Engineer: The target is a bacterial NIF system FeS cluster assembly NifU N-terminal domain-containing protein.

Target sequence: MADLDEIYNTRILELAGAISHTERLEHADARATAHSKLCGSTVTIDLALRDGRVSDYGQSVKACLLGQASASVMAREIVGSTPDELHAVARKMRAMLKDGGPPPAGRWADLATLEPVRNYKARHASTLLVFDAVESALDDIAAGRDAAVAGQ

Starting minibinder sequence: NLYERRKKALKDRLVKGLLMDLREQKEADPNYEVSDAFIRRRARIMKRNMDKELGRNHKGLAEVIYKILKKEIEKILAQ

Here is the predicted structure of the unmutated complex.
Amino acid sequence: MADLDEIYNTRILELAGAISHTERLEHADARATAHSKLCGSTVTIDLALRDGRVSDYGQSVKACLLGQASASVMAREIVGSTPDELHAVARKMRAMLKDGGPPPAGRWADLATLEPVRNYKARHASTLLVFDAVESALDDIAAGRDAAVAGQ
Amino acid sequence: NLYERRKKALKDRLVKGLLMDLREQKEADPNYEVSDAFIRRRARIMKRNMDKELGRNHKGLAEVIYKILKKEIEKILAQ
Repeated sequence: MADLDEIYNTRILELAGAISHTERLEHADARATAHSKLCGSTVTIDLALRDGRVSDYGQSVKACLLGQASASVMAREIVGSTPDELHAVARKMRAMLKDGGPPPAGRWADLATLEPVRNYKARHASTLLVFDAVESALDDIAAGRDAAVAGQ
Repeated sequence: NLYERRKKALKDRLVKGLLMDLREQKEADPNYEVSDAFIRRRARIMKRNMDKELGRNHKGLAEVIYKILKKEIEKILAQ
């Protein structure tokens, strides 16, 4: 019997309320959107990279509280992160939810509050939207997509 | 004014986010129900979070949020 009380502790709501970087970037190196058909959640992000690290970030988050909590932690920690670190945290989130893996640690440790979502497979996609969007934008940058995408 | 638009936008985002989760839960389990205590607890937490983010105590906001949630959740659970 799934009960939202097990998932929606005080911390999930605190993270959702504290979401940052909700202004879109005028100039980004890449933009990406991830969407969940089940709940209609949509996360769009803007990335700028400088010297191999994220220099700026913007997002538009129209998501369930779980997706908002994920996006909140992403926005808090992403500036200064490398692409390798961001791909690693996305892999750790998928492993935690889908494969029984441990939660992310270090400055990403607040994502552990989402660990109970592993028991609710229908909610994995909405929880992962921001990671999917960030990885998509990073992949676009790595593939050589130019500033025209960022400036559009 | 700008403050009132920020307050409304924050409230609406948190409320809509919870309602999206509840629709998903109801779709996965047609017999899913929530207690009035669940709704009141969520309203109190949302009010507390809004007070923190906006830097101000919003007397009566928890009751406003509760009434919105109760109305909308009853619609979701009746479907």

Analyst: All structures and binding changes here come from a model's predictions of each variant's interface, not from measurements.

Engineer: The first variant is M20E. What happens when the binder's Met20, which rests against the target's Gly40, Ala63 and Cys64, becomes glutamate?

Analyst: Predicted binding is far weaker, and the model cannot place the binder reliably. Burying a charge against this largely nonpolar patch is probably costly. The starting design remains the baseline.

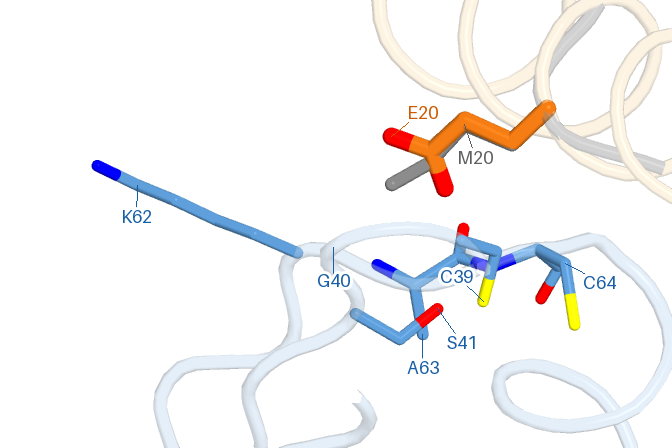
M20E laid onto the earlier design's pose, with the old side chain gray, the new one orange, and target residues including Gly40, Ala63 and Cys64 blue. These views use one predicted model apiece and draw its polar contacts as dashes; the text goes by what most predictions agree on, which may be fewer bonds.

Engineer: What about E53V? Glu53, in the binder's second helix, lies against the target's Gly17 and Ala18.

Analyst: Predicted binding is essentially unchanged, so Glu53 stays. Valine touches only Gly17, while the binder's Leu10 also reaches that residue and its Lys52 forms a salt bridge with target Glu14. The gains and losses may cancel.

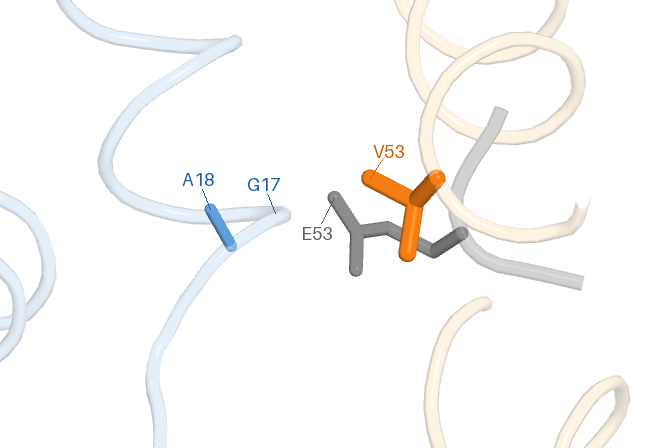
E53V beside the target's Gly17 and Ala18.

Engineer: R13N is in the first helix. Arg13 hydrogen-bonds to the target's Ala16 backbone and Gln68, and leans on its Ile19. How does asparagine compare?

Analyst: It makes predicted binding much weaker, with no dependable bound arrangement. Asparagine is probably too short to span the same contacts.

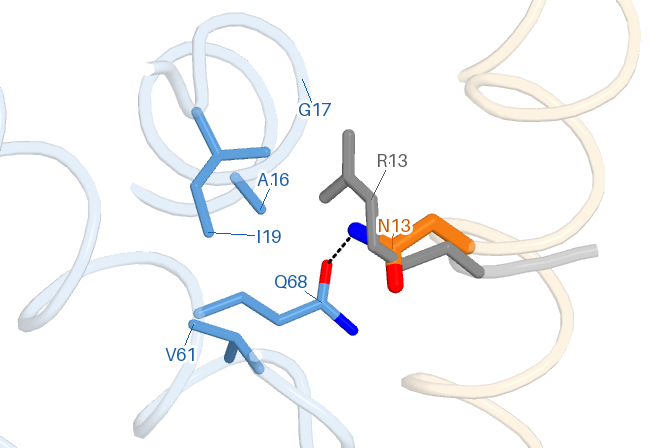
R13N with the target's Ala16, Ile19 and Gln68.

Engineer: And G17A? The binder's Gly17 shares a backbone-to-backbone hydrogen bond with the target's Leu65.

Analyst: Predicted binding is far weaker, and the binder's placement becomes uncertain. The backbones likely approach too closely here to admit even a methyl group.

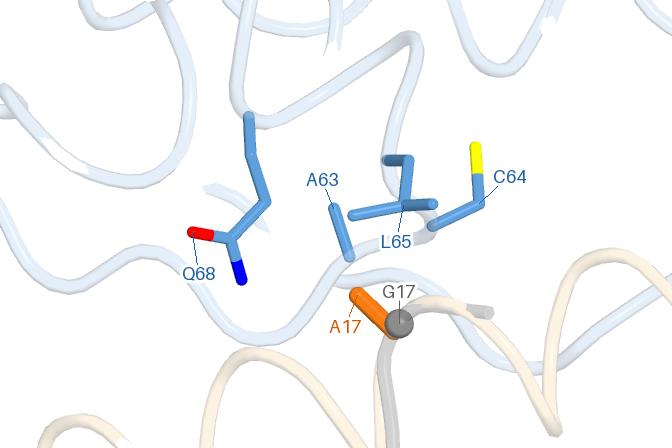
G17A near the target's Ala63, Cys64, Leu65 and Gln68.

Engineer: R42Q replaces a second-helix arginine that forms a salt bridge with the target's Asp5. What follows?

Analyst: Predicted binding is stronger, and R42Q enters the baseline. Gln42 trades the salt bridge for a hydrogen bond to the backbone of target Tyr8. The shorter, neutral side chain may fit better, and the bridge may be dispensable because the binder's Arg41 also pairs with Asp5.

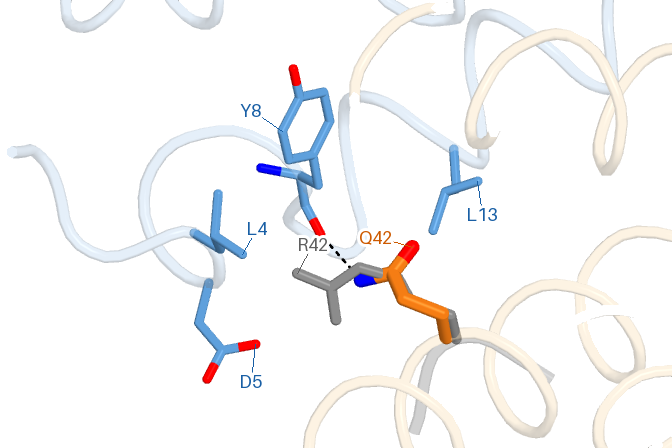
R42Q among the target's Leu4, Asp5, Tyr8 and Leu13.

Engineer: In that baseline, first-helix Gln25 only grazes the target's Met1 and Arg123. What does Q25L do?

Analyst: It gives much stronger predicted binding and is carried forward with R42Q. Leu25 settles against the target's Tyr8 and Arg123. The binder's Asp21 and Glu24 also gain hydrogen bonds to the target backbone, at Leu66 and Cys39 respectively. Leucine plausibly suits the aromatic ring and arginine's hydrocarbon stem, helping to seat the helix.

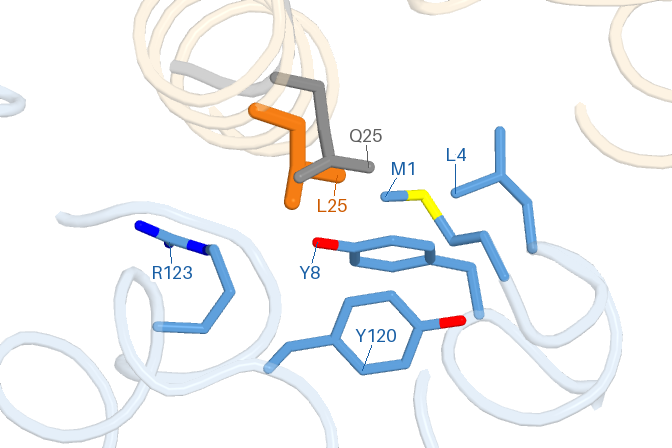
Q25L with the target's Met1, Tyr8, Tyr120 and Arg123.

Engineer: Next is M20Q. Met20 now contacts the target's Cys39, Ser41, Ala63 and Cys64.

Analyst: Predicted binding is weaker, so methionine stays. Gln20 hydrogen-bonds to the Cys39 backbone but packs only against Cys64. The new bond apparently cannot repay the loss of methionine's broader nonpolar contact.

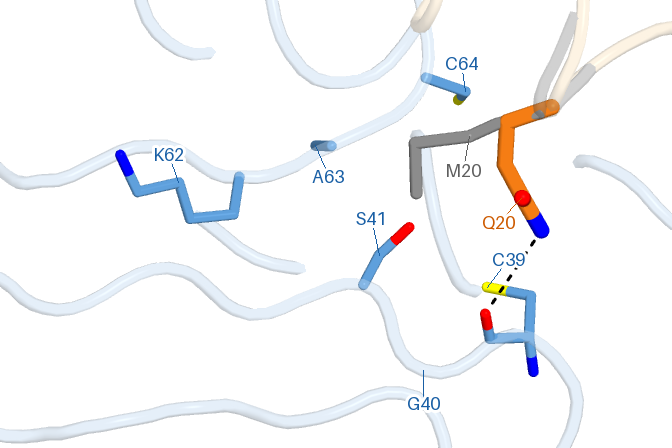
M20Q beside the target's Cys39, Ser41, Ala63 and Cys64.

Engineer: How does R13N fare on this baseline, where Arg13 bonds to the target's Ala16 backbone and Gln68?

Analyst: Again, predicted binding is far weaker. Asn13 retains only the hydrogen bond from its own backbone to Gln68, which suggests that the reach of arginine's side chain matters.

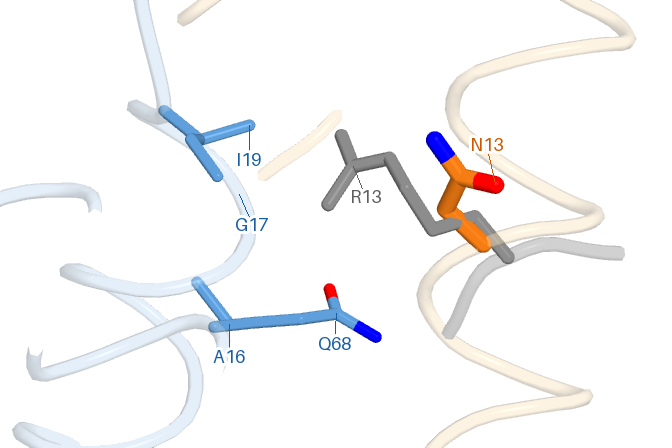
R13N near the target's Ala16, Gly17, Ile19 and Gln68.

Engineer: M20S puts serine where methionine meets the target's Cys39, Ser41, Ala63 and Cys64. What is the result?

Analyst: Weaker predicted binding. Ser20 reaches only Cys64. As with glutamine, a polar replacement seems unable to cover the patch that methionine fills.

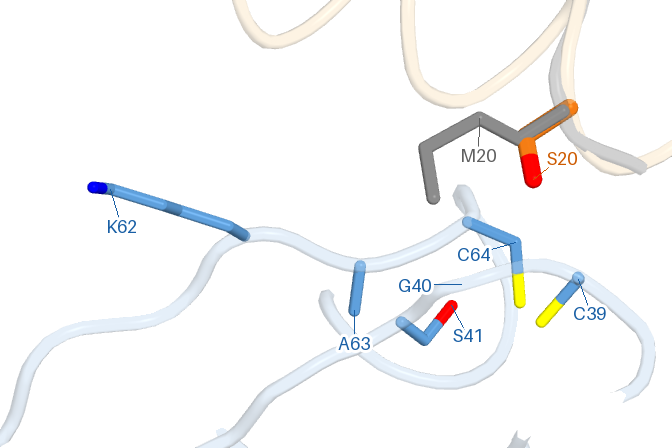
M20S with the target's Cys39, Ser41, Ala63 and Cys64.

Engineer: The binder's Leu18, in the first helix, sits against the target's Tyr8 and Leu65. What about L18I?

Analyst: Predicted binding comes out weaker. Ile18 touches the same residues, so the contacts do not explain the difference. Branching nearer the backbone may suit the helix or the local packing less well.

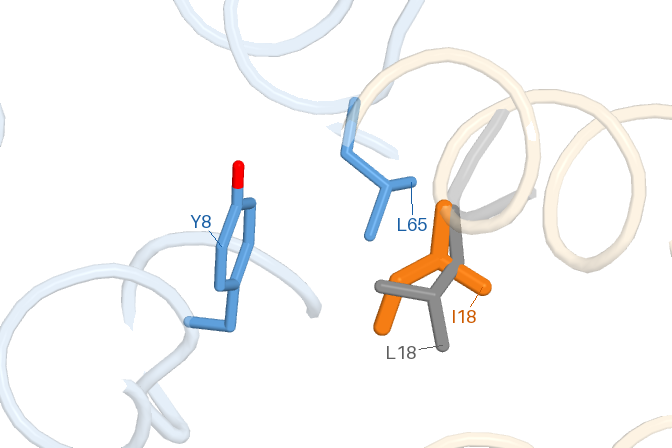
L18I beside the target's Tyr8 and Leu65.

Engineer: Now D21Y. The binder's Asp21 hydrogen-bonds to the target's Tyr8 and the backbone of its Leu65 and Leu66, and forms a salt bridge with its Arg123.

Analyst: With tyrosine, predicted binding is far weaker, and the model finds no trustworthy pose. A compact carboxylate can accept backbone hydrogen bonds while pairing with arginine. A bulky, neutral ring probably cannot reproduce that network.

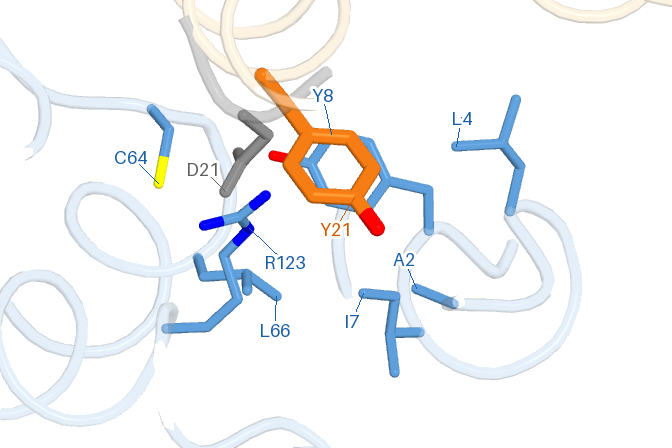
D21Y among the target's Tyr8, Cys64, Leu66 and Arg123.

Engineer: What does Q42Y do, given Gln42's hydrogen bond to the target's Tyr8 backbone?

Analyst: Predicted binding becomes much weaker, so glutamine remains. Tyr42 lies against the target's Tyr8 and Leu13 without that bond. Binder Asp21 also loses its bond to target Leu66, and binder Leu25 parts from target Arg123. The ring may be nudging the neighboring helix out of position.

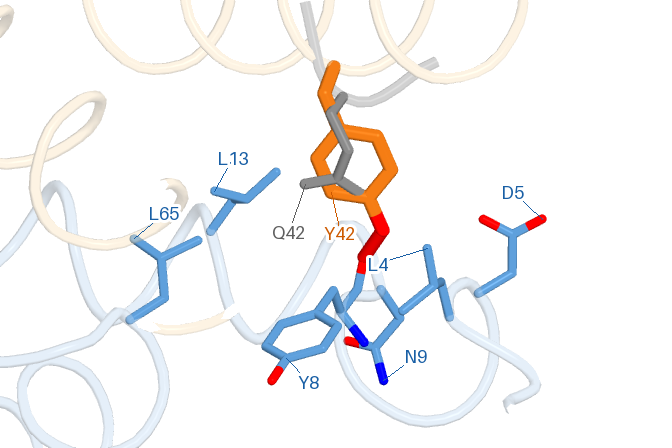
Q42Y with the target's Asp5, Tyr8 and Leu13.

Engineer: L18F puts an aromatic ring where leucine meets the target's Tyr8 and Leu65. How does it fare?

Analyst: Predicted binding is far weaker. Phe18 keeps those neighbors, but binder Asp21 loses its bond to target Leu66, and binder Leu25 leaves target Tyr8. Extra bulk likely disturbs the surrounding fit.

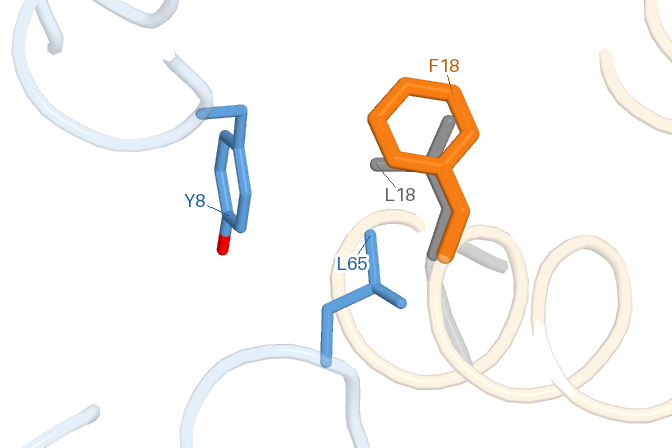
L18F near the target's Tyr8 and Leu65.

Engineer: And L18W, replacing that same leucine against the target's Tyr8 and Leu65?

Analyst: Here too, predicted binding is much weaker. Trp18 touches only Leu65, and the binder's Phe38 also loses contact with Tyr8. Together, the replacements at this position suggest a space matched to leucine in both size and shape.

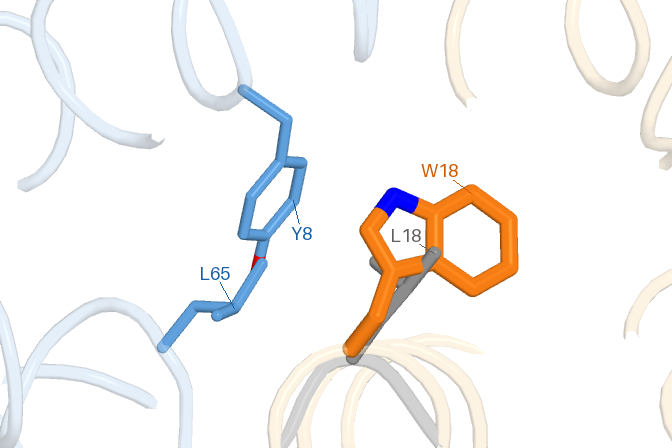
L18W with the target's Tyr8 and Leu65.

Engineer: In the binder's second helix, Phe38 covers the target's Leu4, Asp5 and Tyr8. What comes of F38W?

Analyst: Predicted binding is weaker. Trp38 still meets Leu4 and Tyr8 and adds a hydrogen bond to Asp5, but binder Glu24 loses its bond to the target's Cys39 backbone. Accommodating the larger ring may shift the binder enough to outweigh the gain.

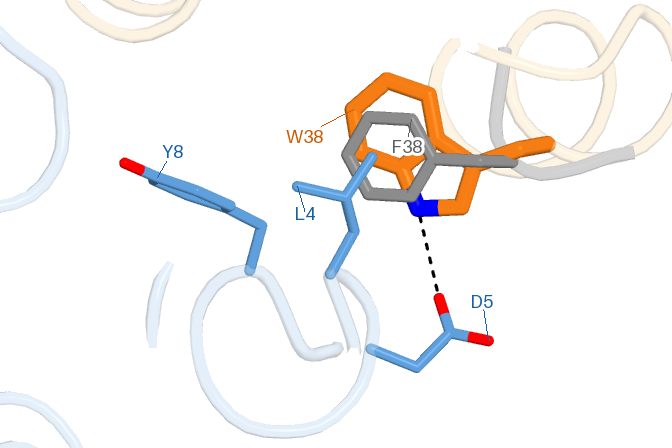
F38W beside the target's Leu4, Asp5 and Tyr8.

Engineer: E53R reverses the charge where Glu53 touches the target's Gly17 and Ala18. Does it matter?

Analyst: Predicted binding stays about level, and the baseline keeps glutamate. Arg53 holds those contacts and hydrogen-bonds to the Gly17 backbone, while binder Leu25 loses target Tyr8 and binder Asn49 loses target Glu14. Given the similar outcome with valine, this position seems tolerant.

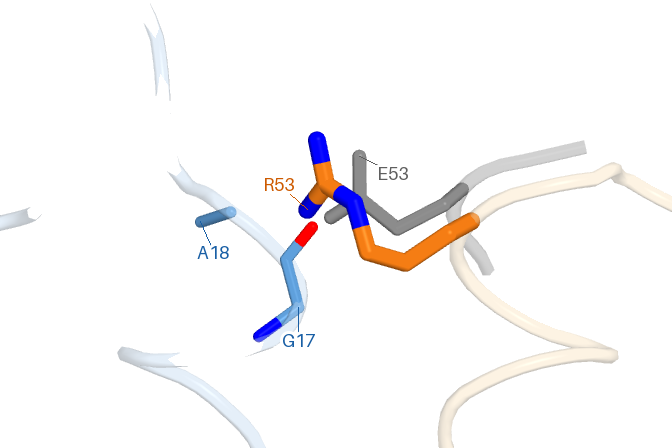
E53R near the target's Gly17 and Ala18.

Engineer: What about N49V? The binder's Asn49, on the second helix, contacts the target's Leu13 and Glu14 and hydrogen-bonds to the Leu13 backbone.

Analyst: Valine makes predicted binding stronger, so N49V joins the baseline. Val49 rests on the same residues without the hydrogen bond. A nonpolar side chain probably suits Leu13 and the hydrocarbon part of Glu14, and costs less to remove from water than an amide.

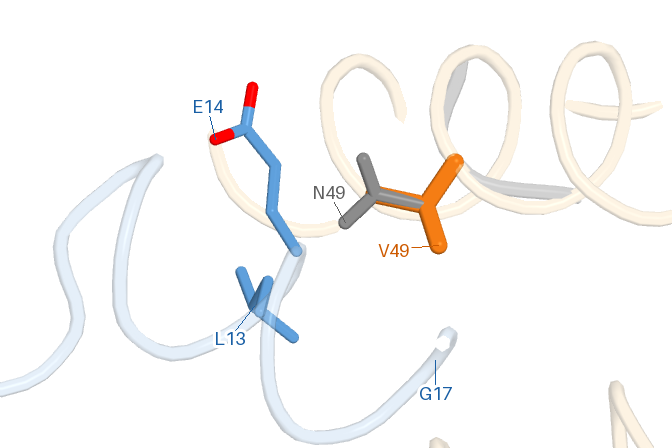
N49V with the target's Leu13, Glu14 and Gly17.

Engineer: R13E puts an acid in place of the arginine that bonds to the target's Ala16 backbone and Gln68. What happens?

Analyst: Predicted binding is weaker, and arginine stays. Glu13 keeps its backbone bond to Gln68 and forms a salt bridge with target Lys62, but arginine's side-chain bonds are gone. The bridge may partly compensate, which would fit the larger losses with asparagine on earlier baselines.

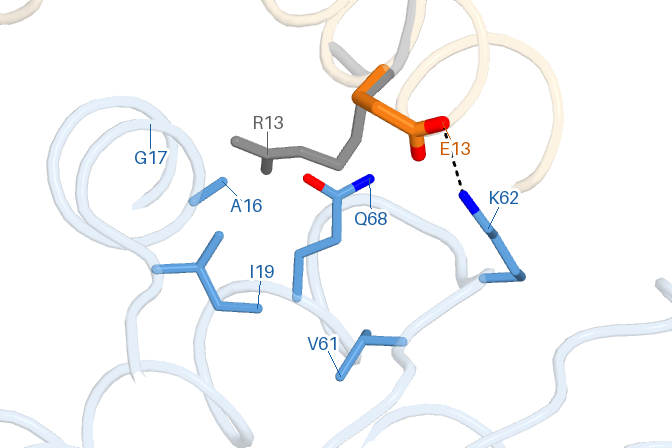
R13E among the target's Ala16, Lys62 and Gln68.

Engineer: And L14H? The binder's Leu14, in the first helix, rests on the target's Ala16.

Analyst: That leaves predicted binding far weaker. His14 moves off Ala16 to touch target Leu13 and hydrogen-bond to the target backbone at Leu13 and Gly17, while binder Leu25 loses target Tyr8. These polar bonds seem a poor substitute for leucine's nonpolar fit.

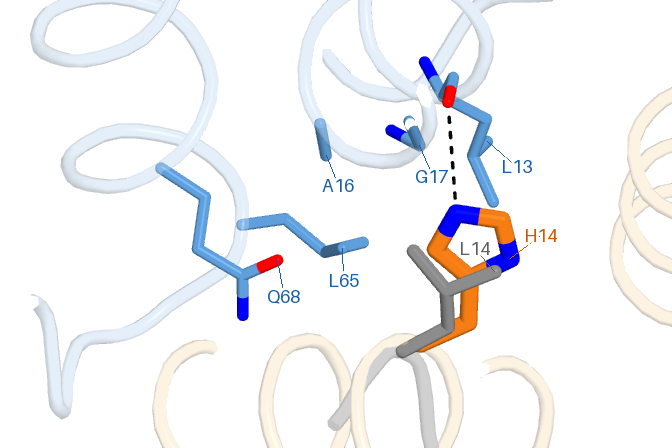
L14H beside the target's Leu13, Ala16 and Gly17.

Engineer: Which design comes out best overall?

Analyst: The one carrying Q25L/R42Q/N49V. Its predicted binding is far stronger than the starting design's, and its interface is modelled with confidence.

Final sequence: NLYERRKKALKDRLVKGLLMDLRELKEADPNYEVSDAFIRRQARIMKRVMDKELGRNHKGLAEVIYKILKKEIEKILAQ

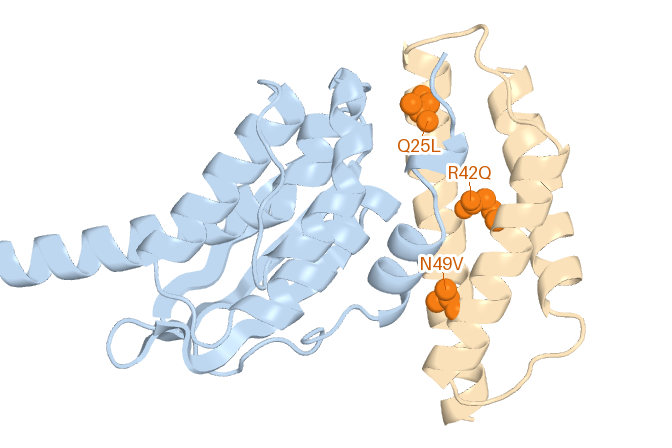
The whole final complex, with the target pale blue, the binder pale orange, and the side chains of Q25L/R42Q/N49V as orange spheres.

Engineer: What does this target want from a binder?

Analyst: The predictions favor a first helix fitted closely to the target's Cys64, Leu65 and Leu66. On the binder, that means Gly17 for the close backbone approach, Asp21 to link that backbone with target Tyr8 and Arg123, and the long Arg13 to reach target Ala16 and Gln68.

Around these, they favor nonpolar, nonaromatic binder residues: Leu14 on target Ala16, Leu18 against target Tyr8 and Leu65, Met20 across target Ser41, Ala63 and Cys64, and Leu25 against target Tyr8, Tyr120 and Arg123.

On the second helix, the preferred residues are Phe38 over target Leu4 and Tyr8, a neutral Gln42 bonding to the target's Tyr8 backbone, and a small, nonpolar Val49 on target Leu13. Binder position 53 accepts glutamate, valine or arginine about equally.

The predictions argue against adding a side chain at binder position 17, shortening Arg13, putting polar residues at 14 or 20, using isoleucine at 18, introducing aromatic rings at 18, 21 or 42, or enlarging Phe38. An added hydrogen bond alone is a poor guide here, since several variants gain one while losing other contacts, and their predicted binding is weaker.